The nanobody in this study covered a mostly helical surface of a bacterial tautomerase family protein: the exposed faces of two helices and the loop after the second. All structures and binding outcomes described here were computed, not measured.

Target sequence: MPLVRISLRRGKSAQHIAAIRNSVYRAMVEAFNVPQNDRFILVHQHDTEEFDYDPNYLDVPRTDDLVIIQIACNNTRTIEQKKAFYQRTAELLSKEPGLRPQDVFINLLETGKENWSFGNGVAQYA

Starting nanobody: QVQLQESGGGLVQAGGSLRLSCAASGSIFKLAAMDWDRQAPGKQRELVATISKKGRPVYADSVKGRFTISRDNAKNTVYLQMNSLKPEDTAVYYCNALFLNEGLLFEEYWGQGTQVTVSS

Here is the predicted structure of the unmutated complex.
């Protein structure tokens, strides 16, 4: 069960945003074996003063087309699956919507099953 | 419905060049991102190069500086110019089209592949 938050600068088209959502989801299906219909993706668009990033951190040149993808997920994936996910996400986003790979920023936030409540105040996984 | 037809593969000696072509049928070509992927015997298919619908290319590290992807929207054709070929470039090369349909869902099409063999 991944919960995805995608942050980017405001001003992108609905097609651009849909391409991002679909590319991230496809990468999760392929690399993390996410089931169909397990899709929770939020897109956060930010004005200039709310989107502050370093254009060269770790010698990766970034532009205002930067997309920050944060995924909360259970601690069940190997290092190899994570590396495959990072690579595949950058590949897919380079196809649609056509992002530079340098503008694809991914952070995984791994947690335990007891840290989820999907509704009704119940911990369905614990 | 989209059909993709690769051509231009063959046998070439190391250091040589080939130009692959992929002709697309149908009206969606200018709406699609186009890829060249390759699959060597016993290996997984890997991305070689992609070109966005607006013409921006991205390359795998193993081919940067040697390969050039381009597109001609008037001819509905994507090209891969392969220079300084190495034996490790030996593979079946596949053309791929990816576009976002009216329902905002991905549609993807693959060609049948063309064999490239680089002899030492």

One target helix presented Q15, A18, A19, N22, S23 and R26. The other presented E91, L92, S94 and K95, and led into a loop bearing E96, G98, R100 and P101. Each nanobody variant was built from the best design so far, called the parent, and compared with it.

## Variant 1: S52V/L104I

In the nanobody, S52 of CDR2 grazed target G98, while L104 of CDR3 rested on target Q15 and A18 and made a backbone hydrogen bond to target N22. The predicted interaction lost strength against the parent. The variant could not be placed confidently on the target. Isoleucine branches closer to the backbone than leucine and may have fitted the helix less well, though S52V could also have been responsible.

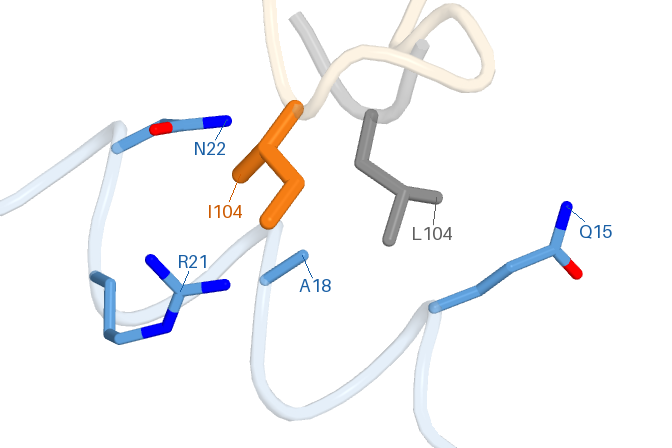
L104I overlaid on the parent's pose, with the old side chain gray, the new one orange, and target Q15, A18 and N22 blue. The close-ups each come from a single predicted structure, whose polar contacts are dashed; the text counts only contacts that most of the models share.

## Variant 2: V58Y/L98E/F99R

V58 lay against target P101, L98 lay against target K95 and E96, and F99 brushed that same glutamate. As a result of these mutations, predicted affinity decreased. No reliable pose emerged. A glutamate at nanobody position 98 could pair with target K95, but it may instead have been repelled by target E96.

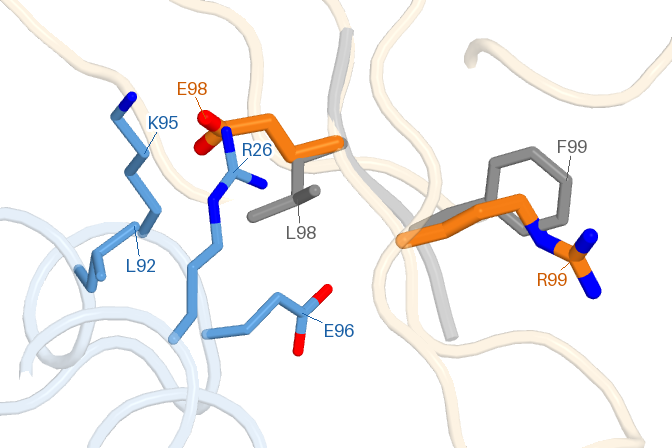
L98E/F99R overlaid on the parent's pose, near target K95 and E96.

## Variant 3: V58I/L100I/L104T

V58 contacted target P101, L100 contacted target Q15, and L104 covered target Q15 and A18. Following these mutations, the modelled complex was less stable, and its geometry was uncertain. All three new side chains branch at the beta carbon, which perhaps made the two in CDR3 poor substitutes for leucine.

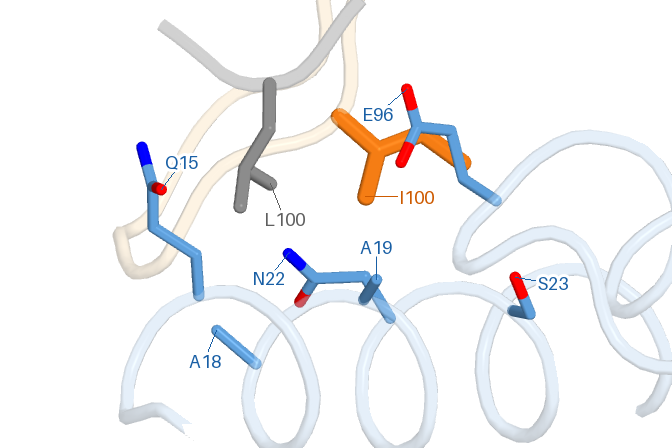
L100I overlaid on the parent's pose, near target Q15, A18 and A19.

## Variant 4: L98D/L104T/F106S

L98 sat on target K95 and E96, L104 on target Q15 and A18, and F106 on target A19, N22, S23 and E96. On this prediction, the mutations would make binding weaker. There was no dependable pose to inspect, but replacing three hydrophobic side chains with small polar ones probably removed much of the packing by CDR3.

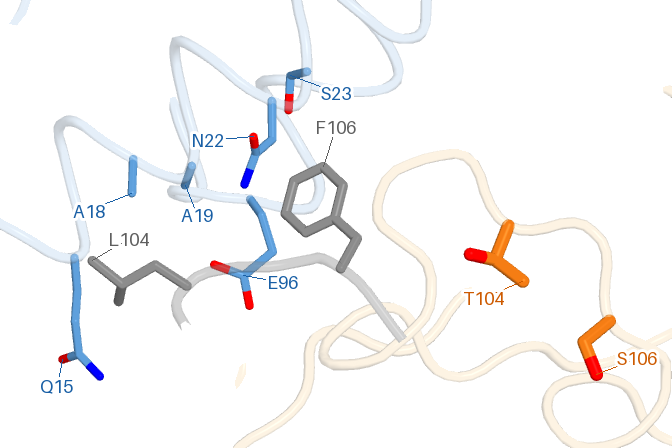
F106S/L104T overlaid on the parent's pose, near target A18, A19 and N22.

## Variant 5: L31W/T50S

Both original residues made only glancing contact, L31 with target E96 and T50 with target S94 and K95. The variant's computed interaction was weaker than the parent's. Its placement was uncertain, and such light original contacts did not explain the loss.

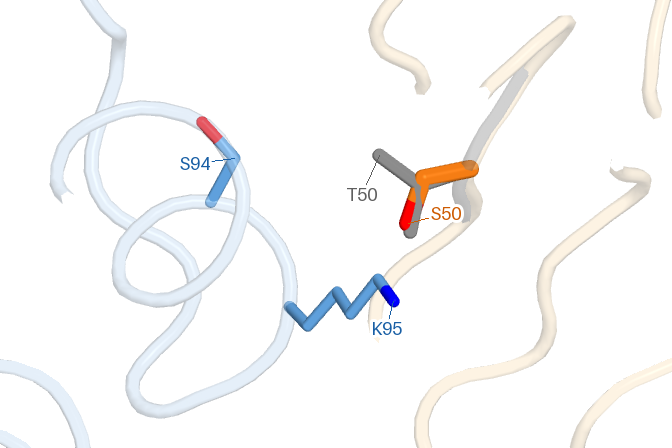
T50S overlaid on the parent's pose, near target S94 and K95.

## Variant 6: L98F/F106L

L98 touched target K95 and E96, while F106 spanned target A19, N22, S23 and E96. With this exchange, predicted affinity increased, and the variant became the parent.

F98 kept the leucine's contacts and also reached target R26 and L92. The smaller L106 held only target N22 and E96, and nanobody L100 gained a backbone hydrogen bond to target E96. An aromatic ring can lie along the hydrocarbon stems of lysine and arginine, so broader packing at position 98 may have outweighed what was lost at 106.

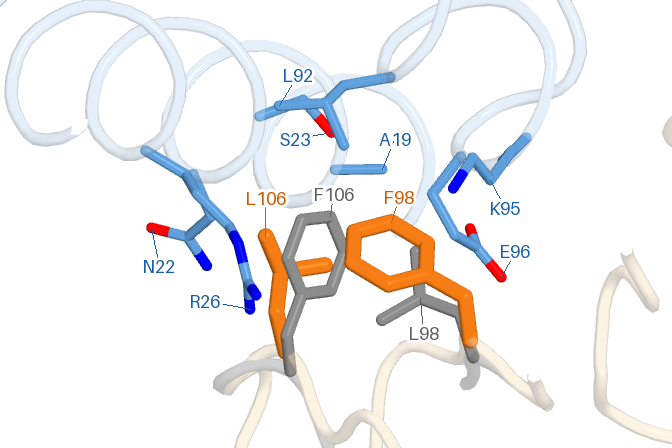
L98F/F106L beside target N22, R26, L92, K95 and E96.

## Variant 7: T50Y/L104Q

T50 skimmed target S94 and K95, and L104 lay on target Q15 and A18. Following these mutations, the complex was predicted to be far less stable. No trustworthy pose was found. Polar glutamine may have been a poor cover for the methyl group of target A18, although its effect could not be separated from the tyrosine's.

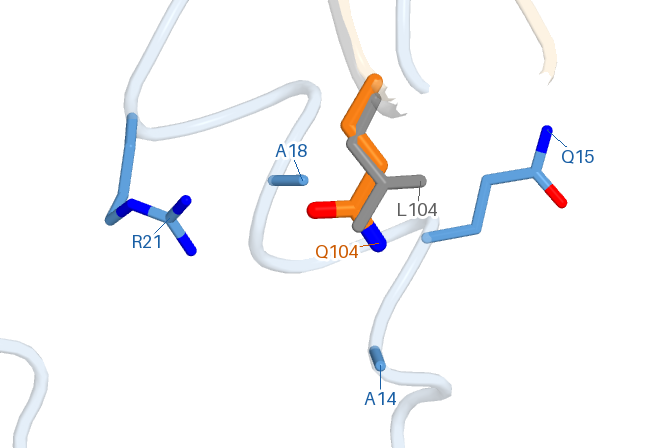
L104Q beside target Q15, A18 and R21.

## Variant 8: F98L/F99R/L105E

F98 contacted target R26, L92, K95 and E96, whereas F99 and L105 only grazed target E96 and N22, respectively. The mutations were expected to weaken binding.

L98 no longer reached target R26 or L92, and R99 and E105 stayed peripheral. Nanobody K53 gained a salt bridge to target E96, and nanobody L106 a backbone hydrogen bond to target R26. These apparently did not offset the reduced packing or the cost of the new charges.

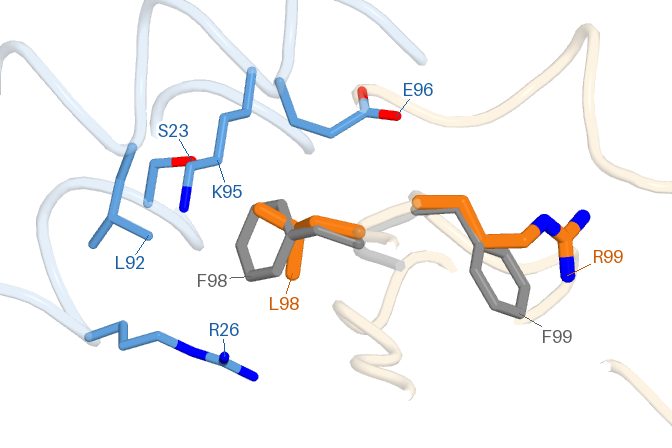
F98L/F99R beside target R26, L92, K95 and E96.

## Variant 9: F98E/F99R

F98 nestled among target R26, L92, K95 and E96, with nanobody F99 at the fringe of the last. The modelled interaction lost a great deal of strength against the parent, and no pose was convincing. The previous variant also carried F99R and suffered less, which suggested that an acid at position 98 was especially costly.

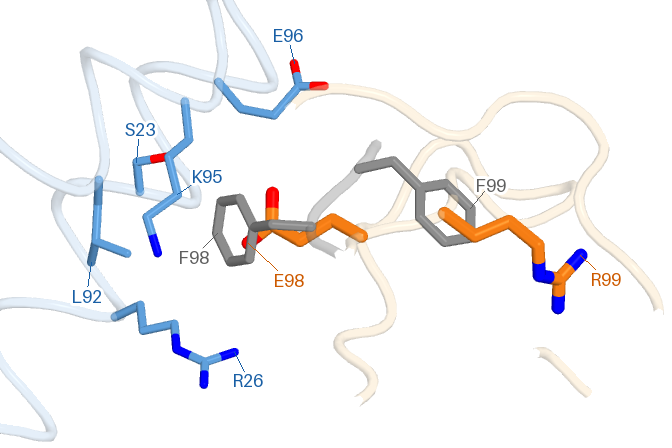
F98E/F99R overlaid on the parent's pose, near target R26, L92, K95 and E96.

## Variant 10: T50Y/L100M

T50 lightly touched target S94 and K95. L100 lay on target Q15 and A19 and made a backbone hydrogen bond to target E96. After these mutations, predicted affinity roughly held, and the parent was kept.

Y50 pressed against target E91, S94 and K95 and hydrogen bonded to the serine. M100 kept the backbone bond and extended its packing to target A18 and E96, and nanobody K53 formed a salt bridge with that glutamate. However, nanobody L47 lost contact with target E91, while nanobody D35 came close to that like charge and stopped packing against target K95. Gains and losses plausibly cancelled. Since Y50 was tolerated here, L104Q became the likelier cause of the decline in variant 7.

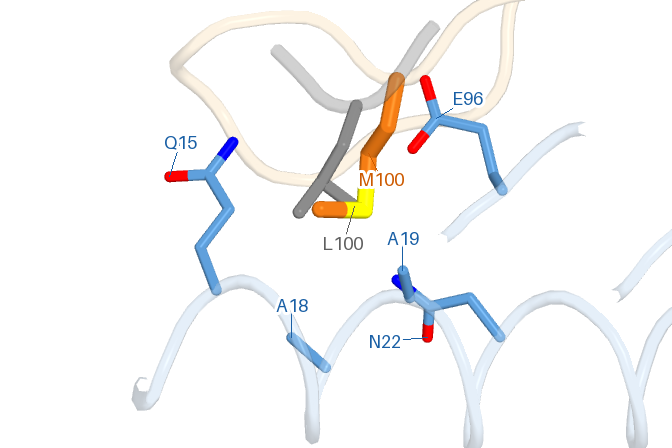
L100M beside target Q15, A18, A19 and E96.

## Variant 11: L31D/R56Y/N96L

R56 hydrogen bonded to the backbone of target G98, while L31 and N96 brushed target E96 and K95, respectively. On this prediction, the mutations would make binding much weaker. The binding mode was unresolved. Loss of the arginine's hydrogen bond and a new negative charge near target E96 were both possible causes.

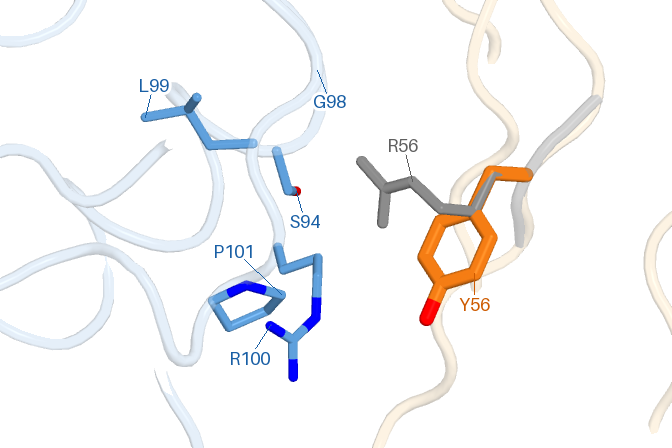
R56Y overlaid on the parent's pose, near target G98, R100 and P101.

## Variant 12: D35S/F98L/L106F

D35 of CDR1 lay against target K95 and formed a salt bridge with it. F98 contacted target R26, L92, K95 and E96, and L106 contacted target N22 and E96. Following these mutations, the modelled complex was more stable, and this variant became the parent.

S35 scarcely reached target K95, but nanobody T50 and L98 both leaned on that lysine. F106 regained target A19 and S23, and V58 added target S94. L100 lost its contact with target A19 and its backbone bond to target E96.

Two of the mutations were reversions, so the new parent differed from the start only by D35S, which isolated that change as favorable. Burying a charge means stripping away its water, and the aspartate may have cost more than its salt bridge returned.

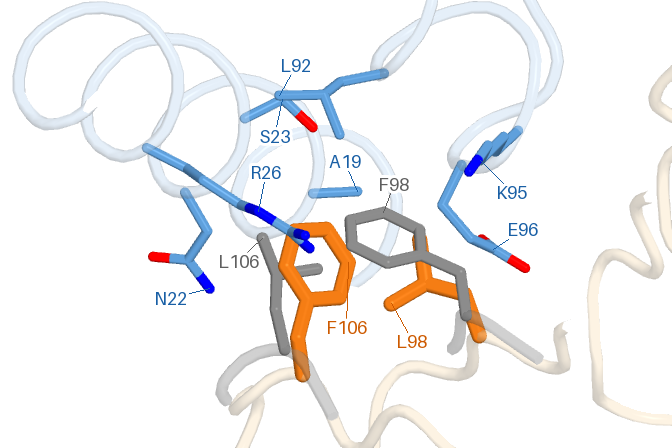
F98L/L106F beside target A19, N22, S23, K95 and E96.

## Variant 13: S35V/L104K

S35 was just within reach of target K95, and L104 covered target Q15 and A18. The predicted interaction was far weaker than the parent's, with no credible pose. Lysine may have placed a charge on a patch better suited to hydrocarbon, or valine may have fitted poorly at position 35.

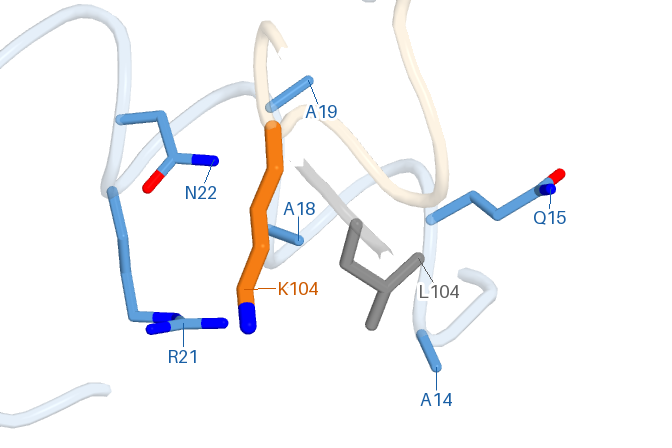
L104K overlaid on the parent's pose, near target Q15, A18 and R21.

## Variant 14: L100M/L104Q/F106L

L100 touched target Q15, L104 touched target Q15 and A18, and F106 lay across target A19, N22, S23 and E96. As a result of the mutations, computed affinity decreased sharply.

M100 spread over target Q15, A18 and A19. Q104 kept the backbone bond to target N22 but lost its packing, and L106 traded target A19 and E96 for R26. Nanobody D37 gained a salt bridge to target K95 but also neared the like charge of target E91. Because L100M and F106L had each been tolerated in other combinations, L104Q was the leading suspect.

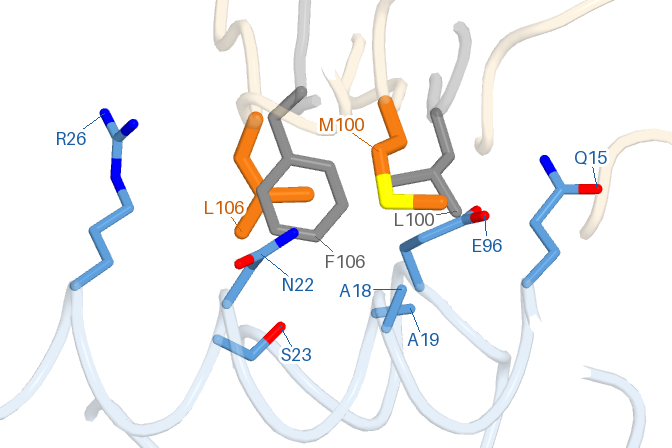
L100M/F106L beside target Q15, A19, N22 and R26.

## Variant 15: A33I/K53R/L98A

A33 and L98 both rested on target K95, and K53 grazed target E96. Following these mutations, the predicted complex was much less stable. The nanobody had no well-defined placement. Isoleucine may have crowded the target lysine while alanine withdrew its support.

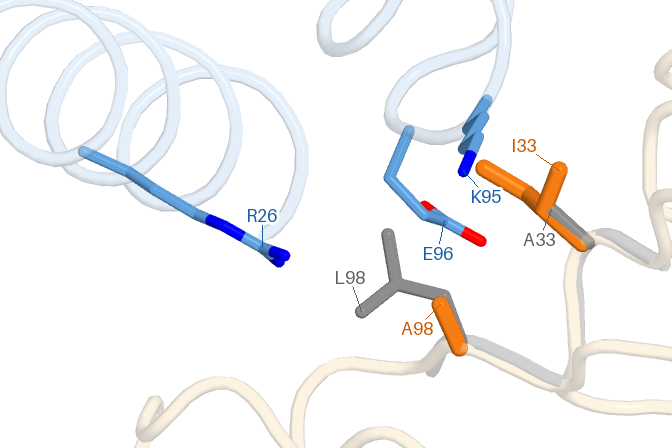
A33I/L98A overlaid on the parent's pose, near target K95 and E96.

## Variant 16: S35G/E108Q

S35 made marginal contact with target K95, and E108 formed a salt bridge with target R26. On this prediction, the pair would make binding far weaker. No pose was reliable. Neutral glutamine could not preserve the charge pair, which was one plausible cause, and glycine may also have loosened the nanobody's fold.

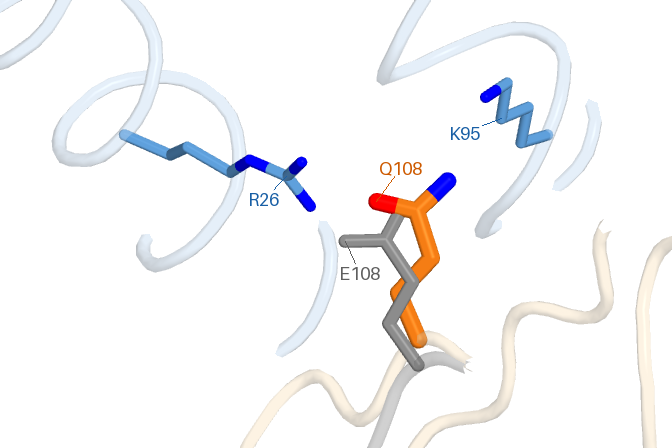
E108Q overlaid on the parent's pose, near target R26 and K95.

## Variant 17: T50V/L105P/F106A

T50 leaned on target S94 and K95, L105 skimmed target N22, and F106 covered target A19, N22, S23 and E96. The computed interaction lost much of its strength against the parent, leaving the pose in doubt. Alanine probably removed a broad contact surface, and proline may have distorted CDR3.

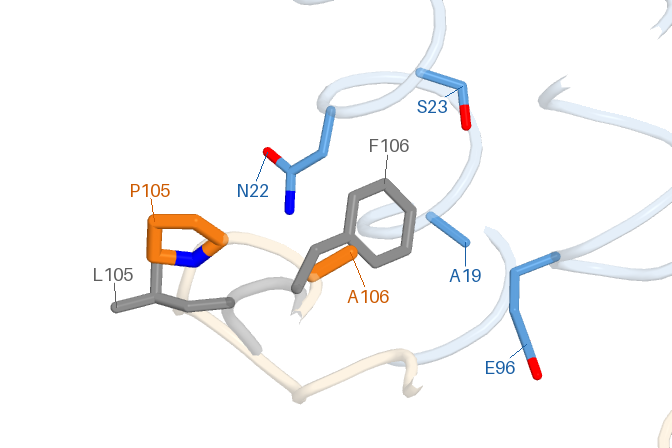
L105P/F106A overlaid on the parent's pose, near target A19, N22, S23 and E96.

## Variant 18: L98F/L100M

L98 rested on target K95, and L100 on target Q15. As a result of these mutations, predicted affinity increased, and the variant replaced the parent.

F98 contacted target L92, K95 and E96. M100 covered target Q15, A18 and A19 and made a backbone hydrogen bond to target E96. Nanobody F106 exchanged target A19 for R26, while V58 lost target S94 and L104 lost target Q15. The larger ring and the long, flexible methionine probably filled the surface across the two helices more fully, though neither was tested alone.

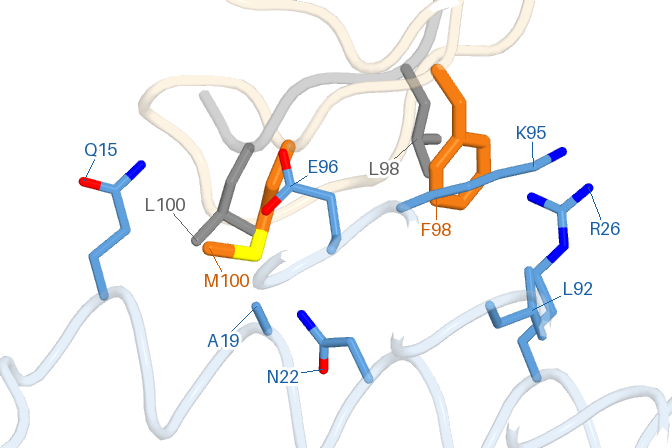
L98F/L100M beside target Q15, A19, L92, K95 and E96.

## The resulting design

The best design was variant 18, which carried D35S/L98F/L100M relative to the start. It was predicted to bind far better than the starting nanobody, through a confidently modelled interface.

Final nanobody: QVQLQESGGGLVQAGGSLRLSCAASGSIFKLAAMSWDRQAPGKQRELVATISKKGRPVYADSVKGRFTISRDNAKNTVYLQMNSLKPEDTAVYYCNAFFMNEGLLFEEYWGQGTQVTVSS

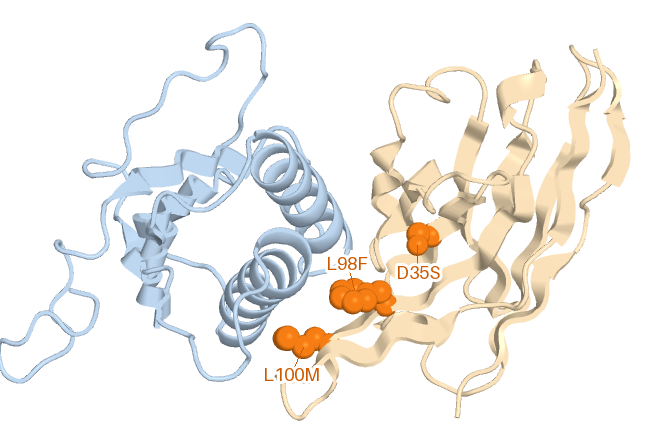
The final complex, with the target pale blue, the nanobody pale orange and the side chains that differ from the start as orange spheres.

## What this target wanted

The predictions favored large hydrophobic side chains in CDR3, even on this charged surface. Phenylalanine at nanobody position 98 covered target L92, K95 and E96, and methionine at 100 covered target Q15, A18 and A19. Leucine at 104 sat on target A18, and phenylalanine at 106 lay across target N22, S23, R26 and E96, although leucine served there alongside nanobody F98.

Polar support came from backbone hydrogen bonds to target N22 and E96, and from the salt bridge between nanobody E108 and target R26. Near target K95, the predictions favored small neutral residues, alanine at nanobody position 33 and serine at 35. Nanobody L47, R56 and V58 completed the rim against target E91, R100 and P101, respectively.

The changes to avoid were less certain, because each came with other mutations. Predicted binding fell in every variant that replaced L104, put an acid or alanine at 98, shrank 106 to serine or alanine, or removed the charge at 108.